# Shaping an antibody against ExbD/TolR

Our target was the biopolymer transport protein ExbD/TolR from Pleionea mediterranea, possibly just one domain of it. The site combined β-strands with neighbouring loops and the edge of a helix.

The target sequence: MSPLTKSSKPSGESKSLVIRISTGDLVSLDGRDVAISAIAANVQTWRVKNPESSVVLLTDPGASTSSLVKVADGVRQAGVFDIKISPMQ

The starting antibody Fv: VH: QVQLQESGPGLVKPSQTLSLTCTVSGYSITSGGDWNWIRQHPGKGLEWIGYILDRGVPIYNPSLKSRVTISRDTSKNQFSLKLSSVTAADTAVYYCARRGKRDSYWGQGTLVTVSS VL: DVVMTQSPLSLPVTLGQPASISCRSSQSLDGGIGDDNLEWFQQRPGQSPRLLIYGVSNRASGVPDRFSGSGSGTDFTLKISRVEAEDVGVYYCYQSFITPSTFGQGTKLEIK

Modelled complex:
């Protein structure tokens, strides 16, 4: 989906949302466990209060590619396309 | 009106810890964006050291991770870099920078020389 | 690490003529996960870097419309439609999609 942004505001109001993907495909959002199927709804709720949000995906060594893709898809479904990946050690 | 300014010693001896502070005015470091440290070696390009997110989570370049700490003091609206066990290879101009989605604000840069 | 490779590294240009700078990433930056992961910076002589382009093709505030960005996947281009004297400096592509964030080697633009 091409972003049809109405905003030309400086990105000074943008806040980062941290989603961690752990071994066993456990996912947390700001430290709270969240089902992968609920990622889109949770990011949408976050975005209401933080309209120019970005997302950082922290991936543990045991996180699966499948889970990464599913989480990223949920984030995109919520309308956030600024996604960064940070492998944890 | 967002301004960033690096401060700290310009000369550091080998094996010591390089310590720099970025003072931010005109914008709160908790309000958004990524708060970066980036360096530029003499006659060379730019190297990303790491950043601290507006929510206080630091993320580091793996090549420096064992020696680097980025932290913040929200009461002073500052974020800081510590790089331990420095060598001559760490001589560079050090920049602090804010990256938002659509904008970027950089300090003027400060030269740090690592020399006996 | 994602290696960003720029071409050319030195770019002498006649005033008023177009300029084009290529950047290639060692991994795709457009893998269907994130959109805002390729940027271009300008560093004028004696100055700090300045953001020109974000999200491959969007001009940052205050950047003249003679600057444009394009590309996808691993291949990206910065174009200047008519080079002006103030455009002298070094241009860097930059990715922040996968840690560590990485810069290209820089392209030094000079007026002939």
């Amino acid at each position: 989906m091409s972003p049809l942004t109405k905003s030309s505001k400086p990105s000074g109001e943008s806040k980062s949302l941290v989603i961690r993907i752990s071994t066993g495909d456990l996912v947390s959002l700001d430290g709270r466990d969240v089902a992968i199927s609920a990622i889109a709804a949770n990011v949408q709720t976050w975005r209401v209060k933080n309209p120019e949000s970005s997302v950082v995906l922290l991936t543990d060594p045991g996180a699966s590619t499948s889970s990464l893709v599913k989480v990223a898809d949920g984030v995109r479904q919520a309308g956030v396309f600024d996604i960064k990946i940070s492998p944890m050690q | 009106q967002v301004q960033l300014q690096e401060s700290g010693p310009g000369l550091v001896k080998p094996s010591q810890t390089l310590s720099l502070t970025c003072t931010v005015s005109g914008y709160s470091i908790t309000s958004g964006g990524d708060w970066n440290w980036i360096r530029q070696h003499p006659g060379k390009g730019l190297e990303w050291i790491g950043y601290i997110l507006d929510r206080g989570v630091p993320i580091y370049n793996p090549s420096l991770k064992s020696r680097v700490t980025i932290s913040r003091d929200t009461s002073k609206n500052q974020f800081s870099l510590k790089l331990s066990s420095v060598t001559a290879a760490d001589t560079a101009v050090y920049y602090c920078a804010r990256r938002g989605k659509r904008d970027s604000y950089w300090g003027q840069g400060t030269l740090v020389t690592v020399s006996s | 690490d994602v290696v960003m490779t720029q071409s050319p590294l030195s770019l002498p240009v006649t005033l008023g003529q177009p300029a084009s700078i290529s950047c290639r990433s060692s991994q795709s930056l457009d893998g269907g996960i994130g959109d805002d992961n390729l940027e271009w910076f300008q560093q004028r002589p004696g100055q700090s870097p300045r953001l020109l382009i974000y999200g491959v093709s969007n001009r940052a505030s205050g950047v003249p419309d003679r600057f444009s960005g394009s590309g996808s996947g691993t291949d990206f281009t910065l174009k200047i439609s008519r080079v002006e004297a103030e455009d002298v400096g070094v241009y860097y592509c930059y990715q922040s999609f996968i840690t560590p964030s990485t810069f290209g080697q820089g392209t030094k633009l000079e007026i002939k």

Residues are numbered sequentially along each chain, and those marked VH or VL are the antibody's. At the outset, VH lay against the target's Ser14 to Ser16, while VL paired backbone to backbone with its Ile85. Every structure and binding outcome here was computed from models, and none was measured.

## 1. VL position 30

We began with VL D30N, which greatly improved predicted binding and became the working design. Neither side chain in this CDR-L1 position held a steady contact, but the pose shifted. Removing a negative charge may have helped an acidic loop settle near the target's Asp82.

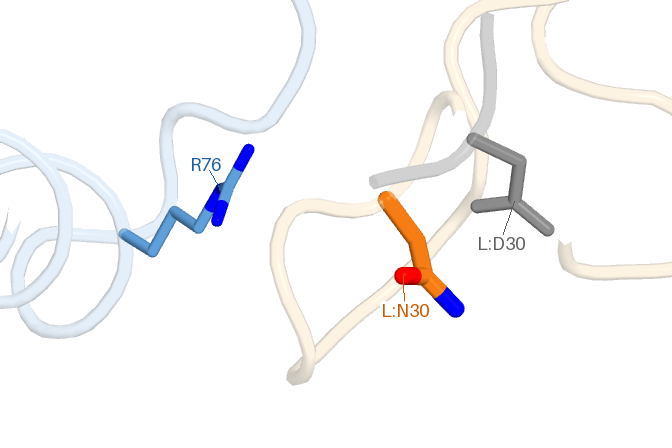
VL D30N near target Arg76, with the old side chain gray, the new one orange and the target blue. Dashes in these pictures mark polar contacts in a single prediction; some don't hold up in repeat predictions, and the text doesn't count them.

## 2. VH positions 28 and 59

VH S28T with VH I59V was predicted to bind much more weakly. Position 28 made no steady contact either way. In CDR-H2, Ile59 had rested on target Ser86, which the shorter valine hardly reached, so lost packing was a plausible cause.

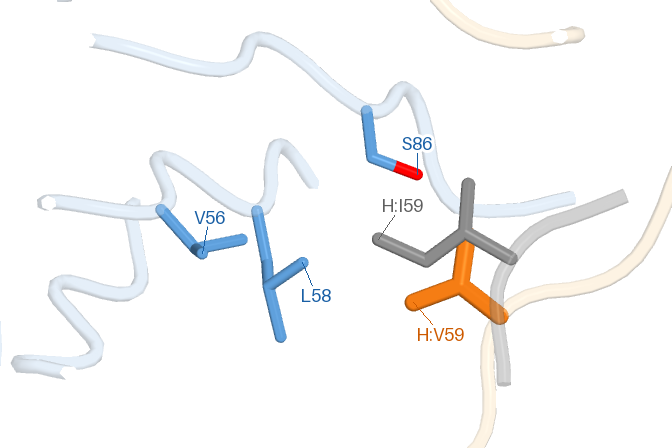
VH I59V with target Val56, Leu58 and Ser86.

## 3. VH 54 and 101, VL 31 and 97

Next came VH D54S, VH K101R, VL G31D and VL F97L, and predicted binding fell sharply. VH Asp54 had hydrogen-bonded to target Ser16, and serine did not. VH 101 lost its packing on target Glu52, and VL 97 kept only its backbone bond to Ile85. No single change could be blamed.

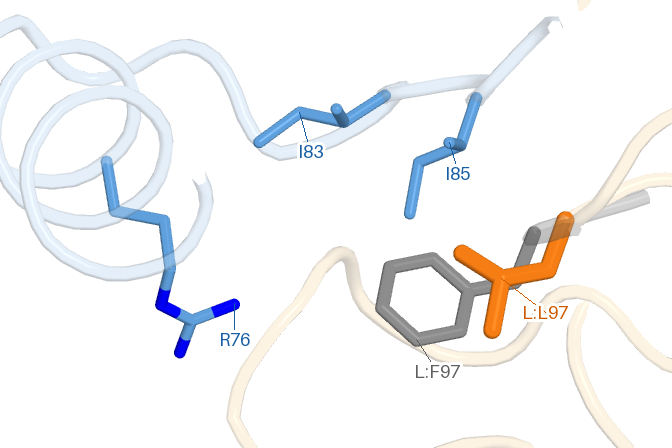
VL F97L with target Arg76, Ile83 and Ile85.

## 4. VH 31 and VL 37

VH S31N and VL N37H together were expected to reduce affinity. VH Ser31 had touched target Glu13 and bonded to the backbone of Ser14, whereas asparagine merely brushed Lys15. VL 37 stayed peripheral, making the VH loss the likelier explanation.

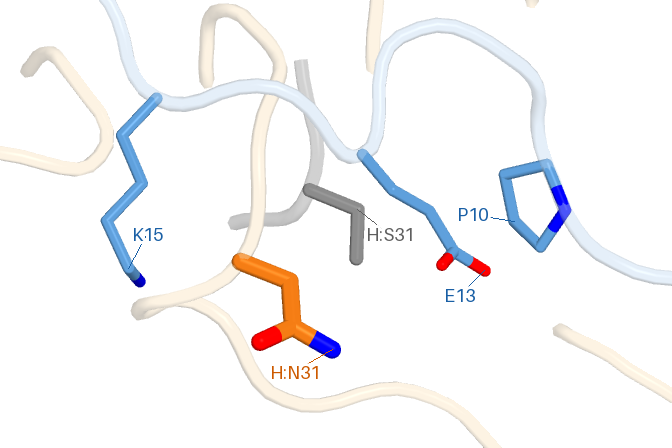
VH S31N with target Pro10, Glu13 and Lys15.

## 5. VL positions 35 and 97

With VL D35L and VL F97Y, the design was predicted to bind far worse. Tyrosine kept the contacts with target Ile85 and added Ile83. But leucine gave up the aspartate's packing on target Phe81, and the pose moved. A hydrophobic residue beside an aromatic ring did not guarantee contact.

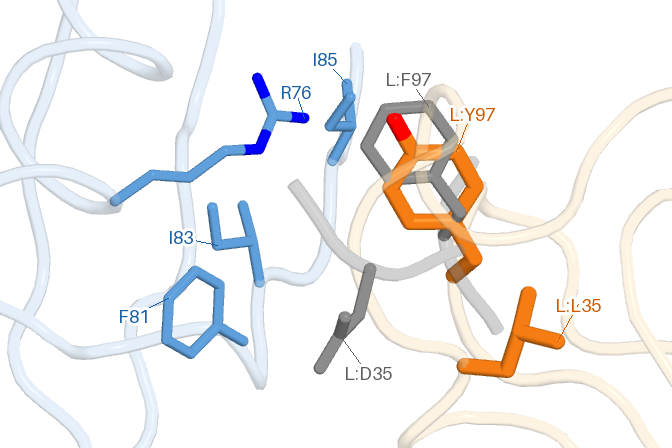
VL F97Y and D35L with target Arg76, Phe81, Ile83 and Ile85.

## 6. VH 54 and VL 97

VH D54T plus VL F97D reduced predicted binding. Threonine still touched target Lys15 but, like serine earlier, lost the bonds to Ser16, suggesting that the carboxylate mattered. Aspartate at VL 97 kept the backbone bond to target Ile85 without packing against it.

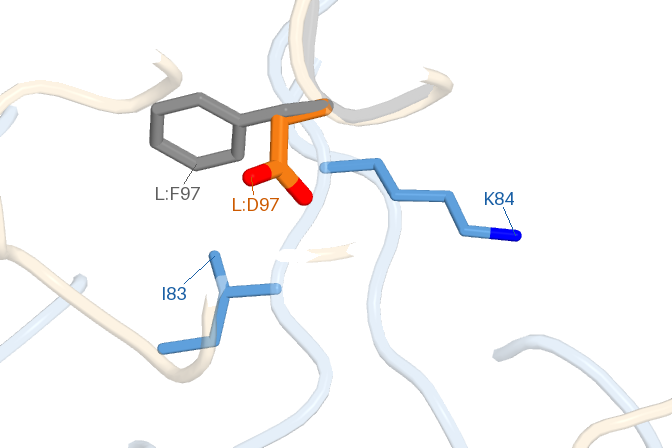
VL F97D with target Ile83 and Lys84, the old binder laid onto the new pose.

## 7. VH 31, 32 and 55, VL 97

The combination of VH S31D, G32D and R55M with VL F97R was predicted to diminish binding severely. No reliable pose emerged, so we can only speculate. The changes put acids near target Glu13, removed a salt bridge to Asp30 and placed a charge by hydrophobic Ile85.

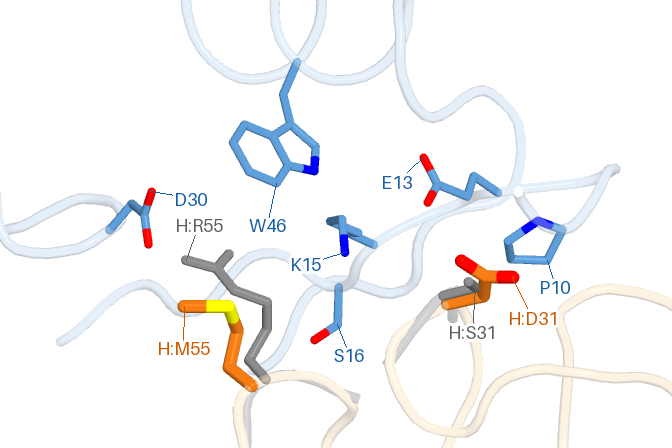
VH R55M and S31D laid onto the earlier pose, with target Glu13, Lys15, Ser16, Asp30 and Trp46.

## 8. VL position 96

On its own, VL S96R greatly reduced predicted binding. This CDR-L3 serine had grazed target Lys84, and with arginine the model could not place the antibody confidently. A long, positive side chain probably crowded or repelled that lysine.

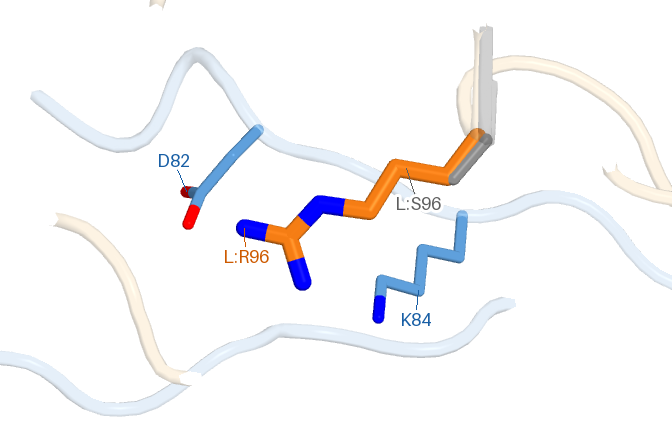
VL S96R laid onto the earlier pose, with target Asp82 and Lys84.

## 9. VH 51 and 55, VL 36 and 97

VH Y51L and R55V, joined by VL D36Q and F97L, were predicted to boost binding. All four entered the working design.

VH Val55 packed on target Lys15, giving up the arginine's contacts with Ser16, Asp30 and Trp46. VH Leu51 and VL Gln36 had no steady contacts, and VL Leu97 kept the backbone bond to Ile85. As the pose shifted, VH Arg98, Lys101 and Arg102 in CDR-H3 gained hydrogen bonds to target Ser11. That new grip may have outweighed the losses, though the credit belonged to the set.

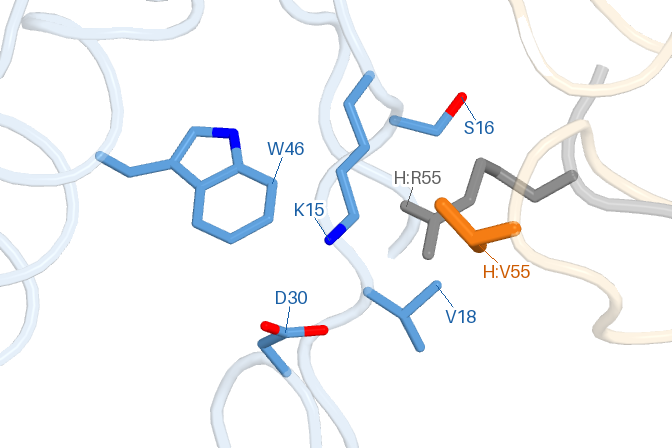
VH R55V with target Lys15, Ser16, Val18, Asp30 and Trp46.

## 10. VH position 98

VH R98G alone was predicted to bind worse. Arginine had packed on target Pro10 and bonded to the backbone of Ser11. Glycine did neither, and the pose shifted, suggesting that the long side chain helped hold this target loop.

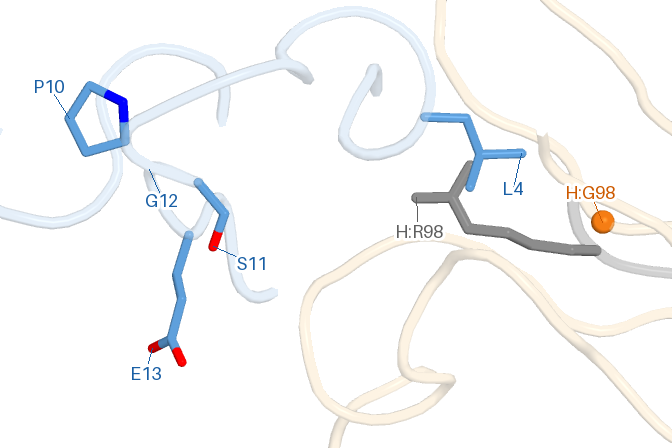
VH R98G with target Pro10, Ser11, Gly12 and Glu13.

## 11. VH 26, 31 and 33, VL 34

We then saw VH G26D, S31R and G33T with VL G34P, and expected affinity dropped steeply. VH Arg31 gained a salt bridge to target Glu13, and VL Pro34 packed on Phe81. However, VH 33 lost its backbone bond to Gly12, and CDR-H3 lost bonds to Ser11. Replacing flexible glycines may have cost more than the new contacts returned.

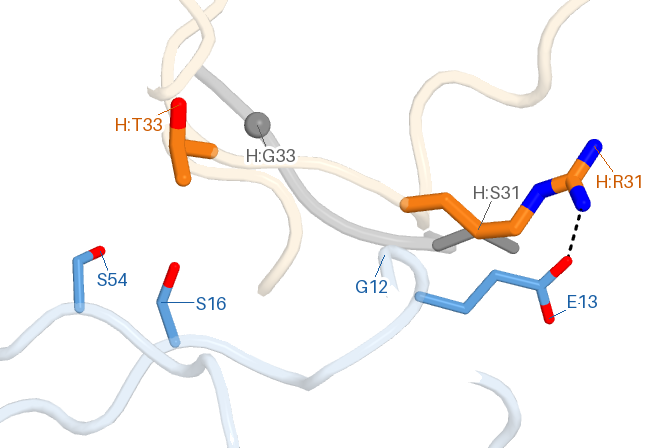
VH S31R and G33T with target Gly12, Glu13, Ser16 and Ser54.

## 12. VL positions 96 and 98

Paired with VL I98P, VL S96R was again predicted to bind much more weakly. There was no trustworthy pose. VL Ile98 had packed on target Pro87, but arginine had already had this effect alone, so proline's role stayed unclear.

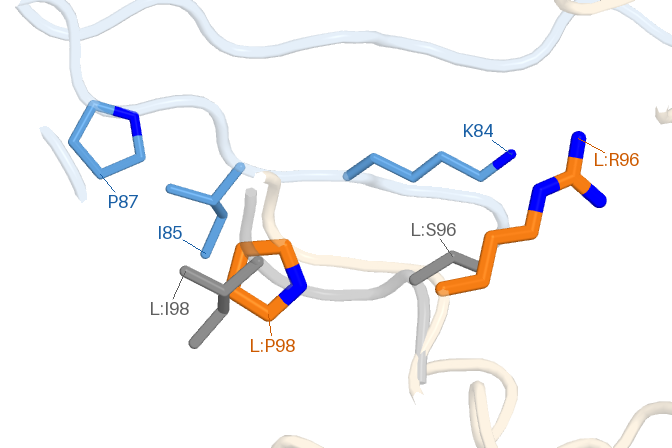
VL S96R and I98P laid onto the earlier pose, with target Lys84, Ile85 and Pro87.

## 13. VH 53 and VL 35

For VH L53W with VL D35I, predicted binding was greatly reduced, and the pose became uncertain. VH Leu53 had sat on target Val56, where tryptophan may have been too bulky. The pair also replaced VL Asp35, which had packed and backbone-bonded with target Phe81.

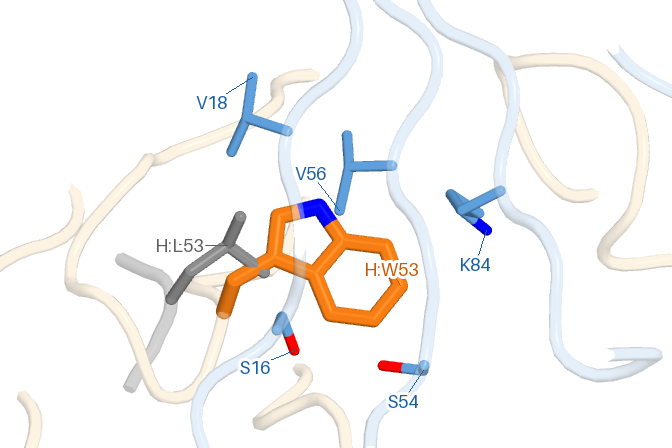
VH L53W with target Ser16, Val18, Ser54, Val56 and Lys84.

## 14. VH 98 and VL 34

VH R98P and VL G34P were expected to reduce affinity substantially. Neither proline made a steady contact, and the pose moved. As with glycine, VH 98 let go of target Pro10 and Ser11, and proline may also have constrained both loops.

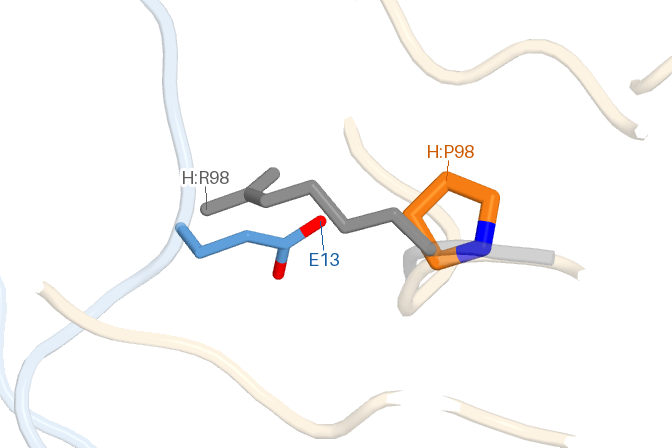
VH R98P with target Glu13, the old binder laid onto the new pose.

## 15. VH positions 53 and 98

VH L53I with VH R98E was predicted to bind far worse. Isoleucine preserved the packing on target Val56, while glutamate lost Pro10 and Ser11. That pointed again toward the missing arginine, although the two changes were not separated.

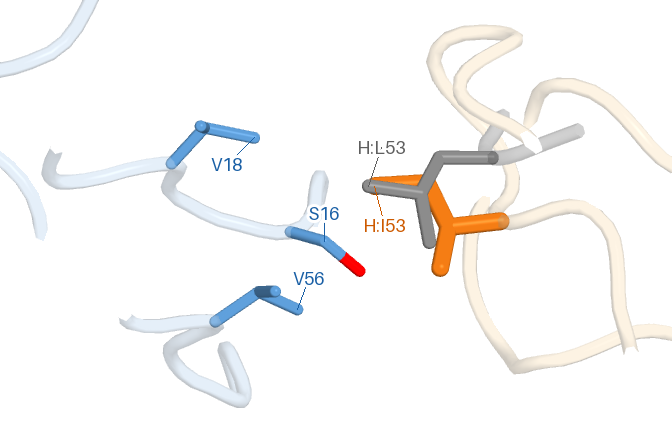
VH L53I with target Ser16, Val18 and Val56.

## 16. VH 32 and 102, VL 34 and 35

VH G32L and R102Y, alongside VL G34L and D35A, diminished predicted binding. VH Leu32 packed broadly, including on target Ser14 to Ser16, and VH Tyr102 reached Lys6. Yet CDR-H3 lost bonds to Ser11, and VL 35 left Phe81. The added packing apparently did not compensate.

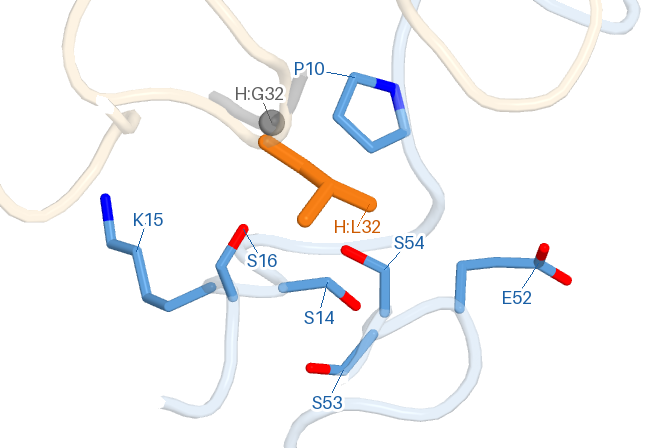
VH G32L with target Ser14, Lys15, Ser16 and Glu52.

## 17. VL positions 29 and 56

VL L29F with VL V56A was predicted to bind more tightly, and both changes were kept. Neither position, in CDR-L1 and CDR-L2 respectively, contacted the target steadily. Elsewhere, VH Trp48, Leu51 and Ile59 packed on target Lys84, while VH Asp34 lost its salt bridge to it. Any effect was presumably indirect, and the contacts did not reveal the cause.

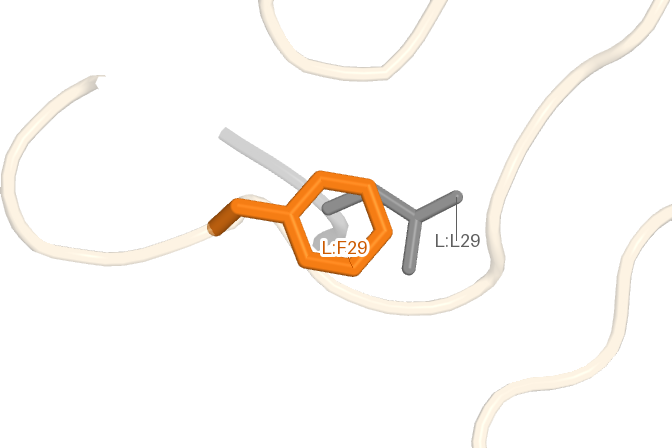
VL L29F, with no target residue close enough to be drawn.

## What this target wanted

That last design was the best overall, with a confidently modelled interface and far better predicted binding than the start. It carried VH Y51L and R55V, and VL L29F, D30N, D36Q, F97L and V56A.

The final sequence: VH: QVQLQESGPGLVKPSQTLSLTCTVSGYSITSGGDWNWIRQHPGKGLEWIGLILDVGVPIYNPSLKSRVTISRDTSKNQFSLKLSSVTAADTAVYYCARRGKRDSYWGQGTLVTVSS VL: DVVMTQSPLSLPVTLGQPASISCRSSQSFNGGIGDQNLEWFQQRPGQSPRLLIYGASNRASGVPDRFSGSGSGTDFTLKISRVEAEDVGVYYCYQSLITPSTFGQGTKLEIK

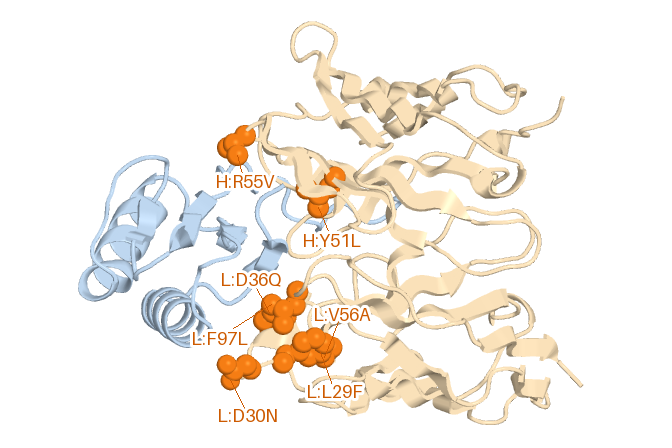
The final complex, with the target pale blue, the binder pale orange and changed side chains as orange spheres.

The predictions favored backbone pairing of VL Leu97 and Thr99 with target Ile85, and a small residue at VL 96 beside Lys84. Around it, they favored VH Trp48, Leu51 and Ile59 packing on that lysine, and VL Ile33 on Arg76 and Ile83.

In VH, they also favored a medium aliphatic residue at 53 against target Val56, aspartate at 54 for Ser16, and arginines at 99 and 102 for Asp82 and Glu52. Arginine at VH 98 beat every replacement, although it was not among the final contacts. Away from direct contact, neutral asparagine at VL 30 beat aspartate.

The clearest things to avoid were arginine at VL 96 and removing VH Arg98. With less certainty, because those changes came in groups, the predictions also argued against replacing VH Asp54, VL Asp35 or the glycines in CDR-H1 and CDR-L1.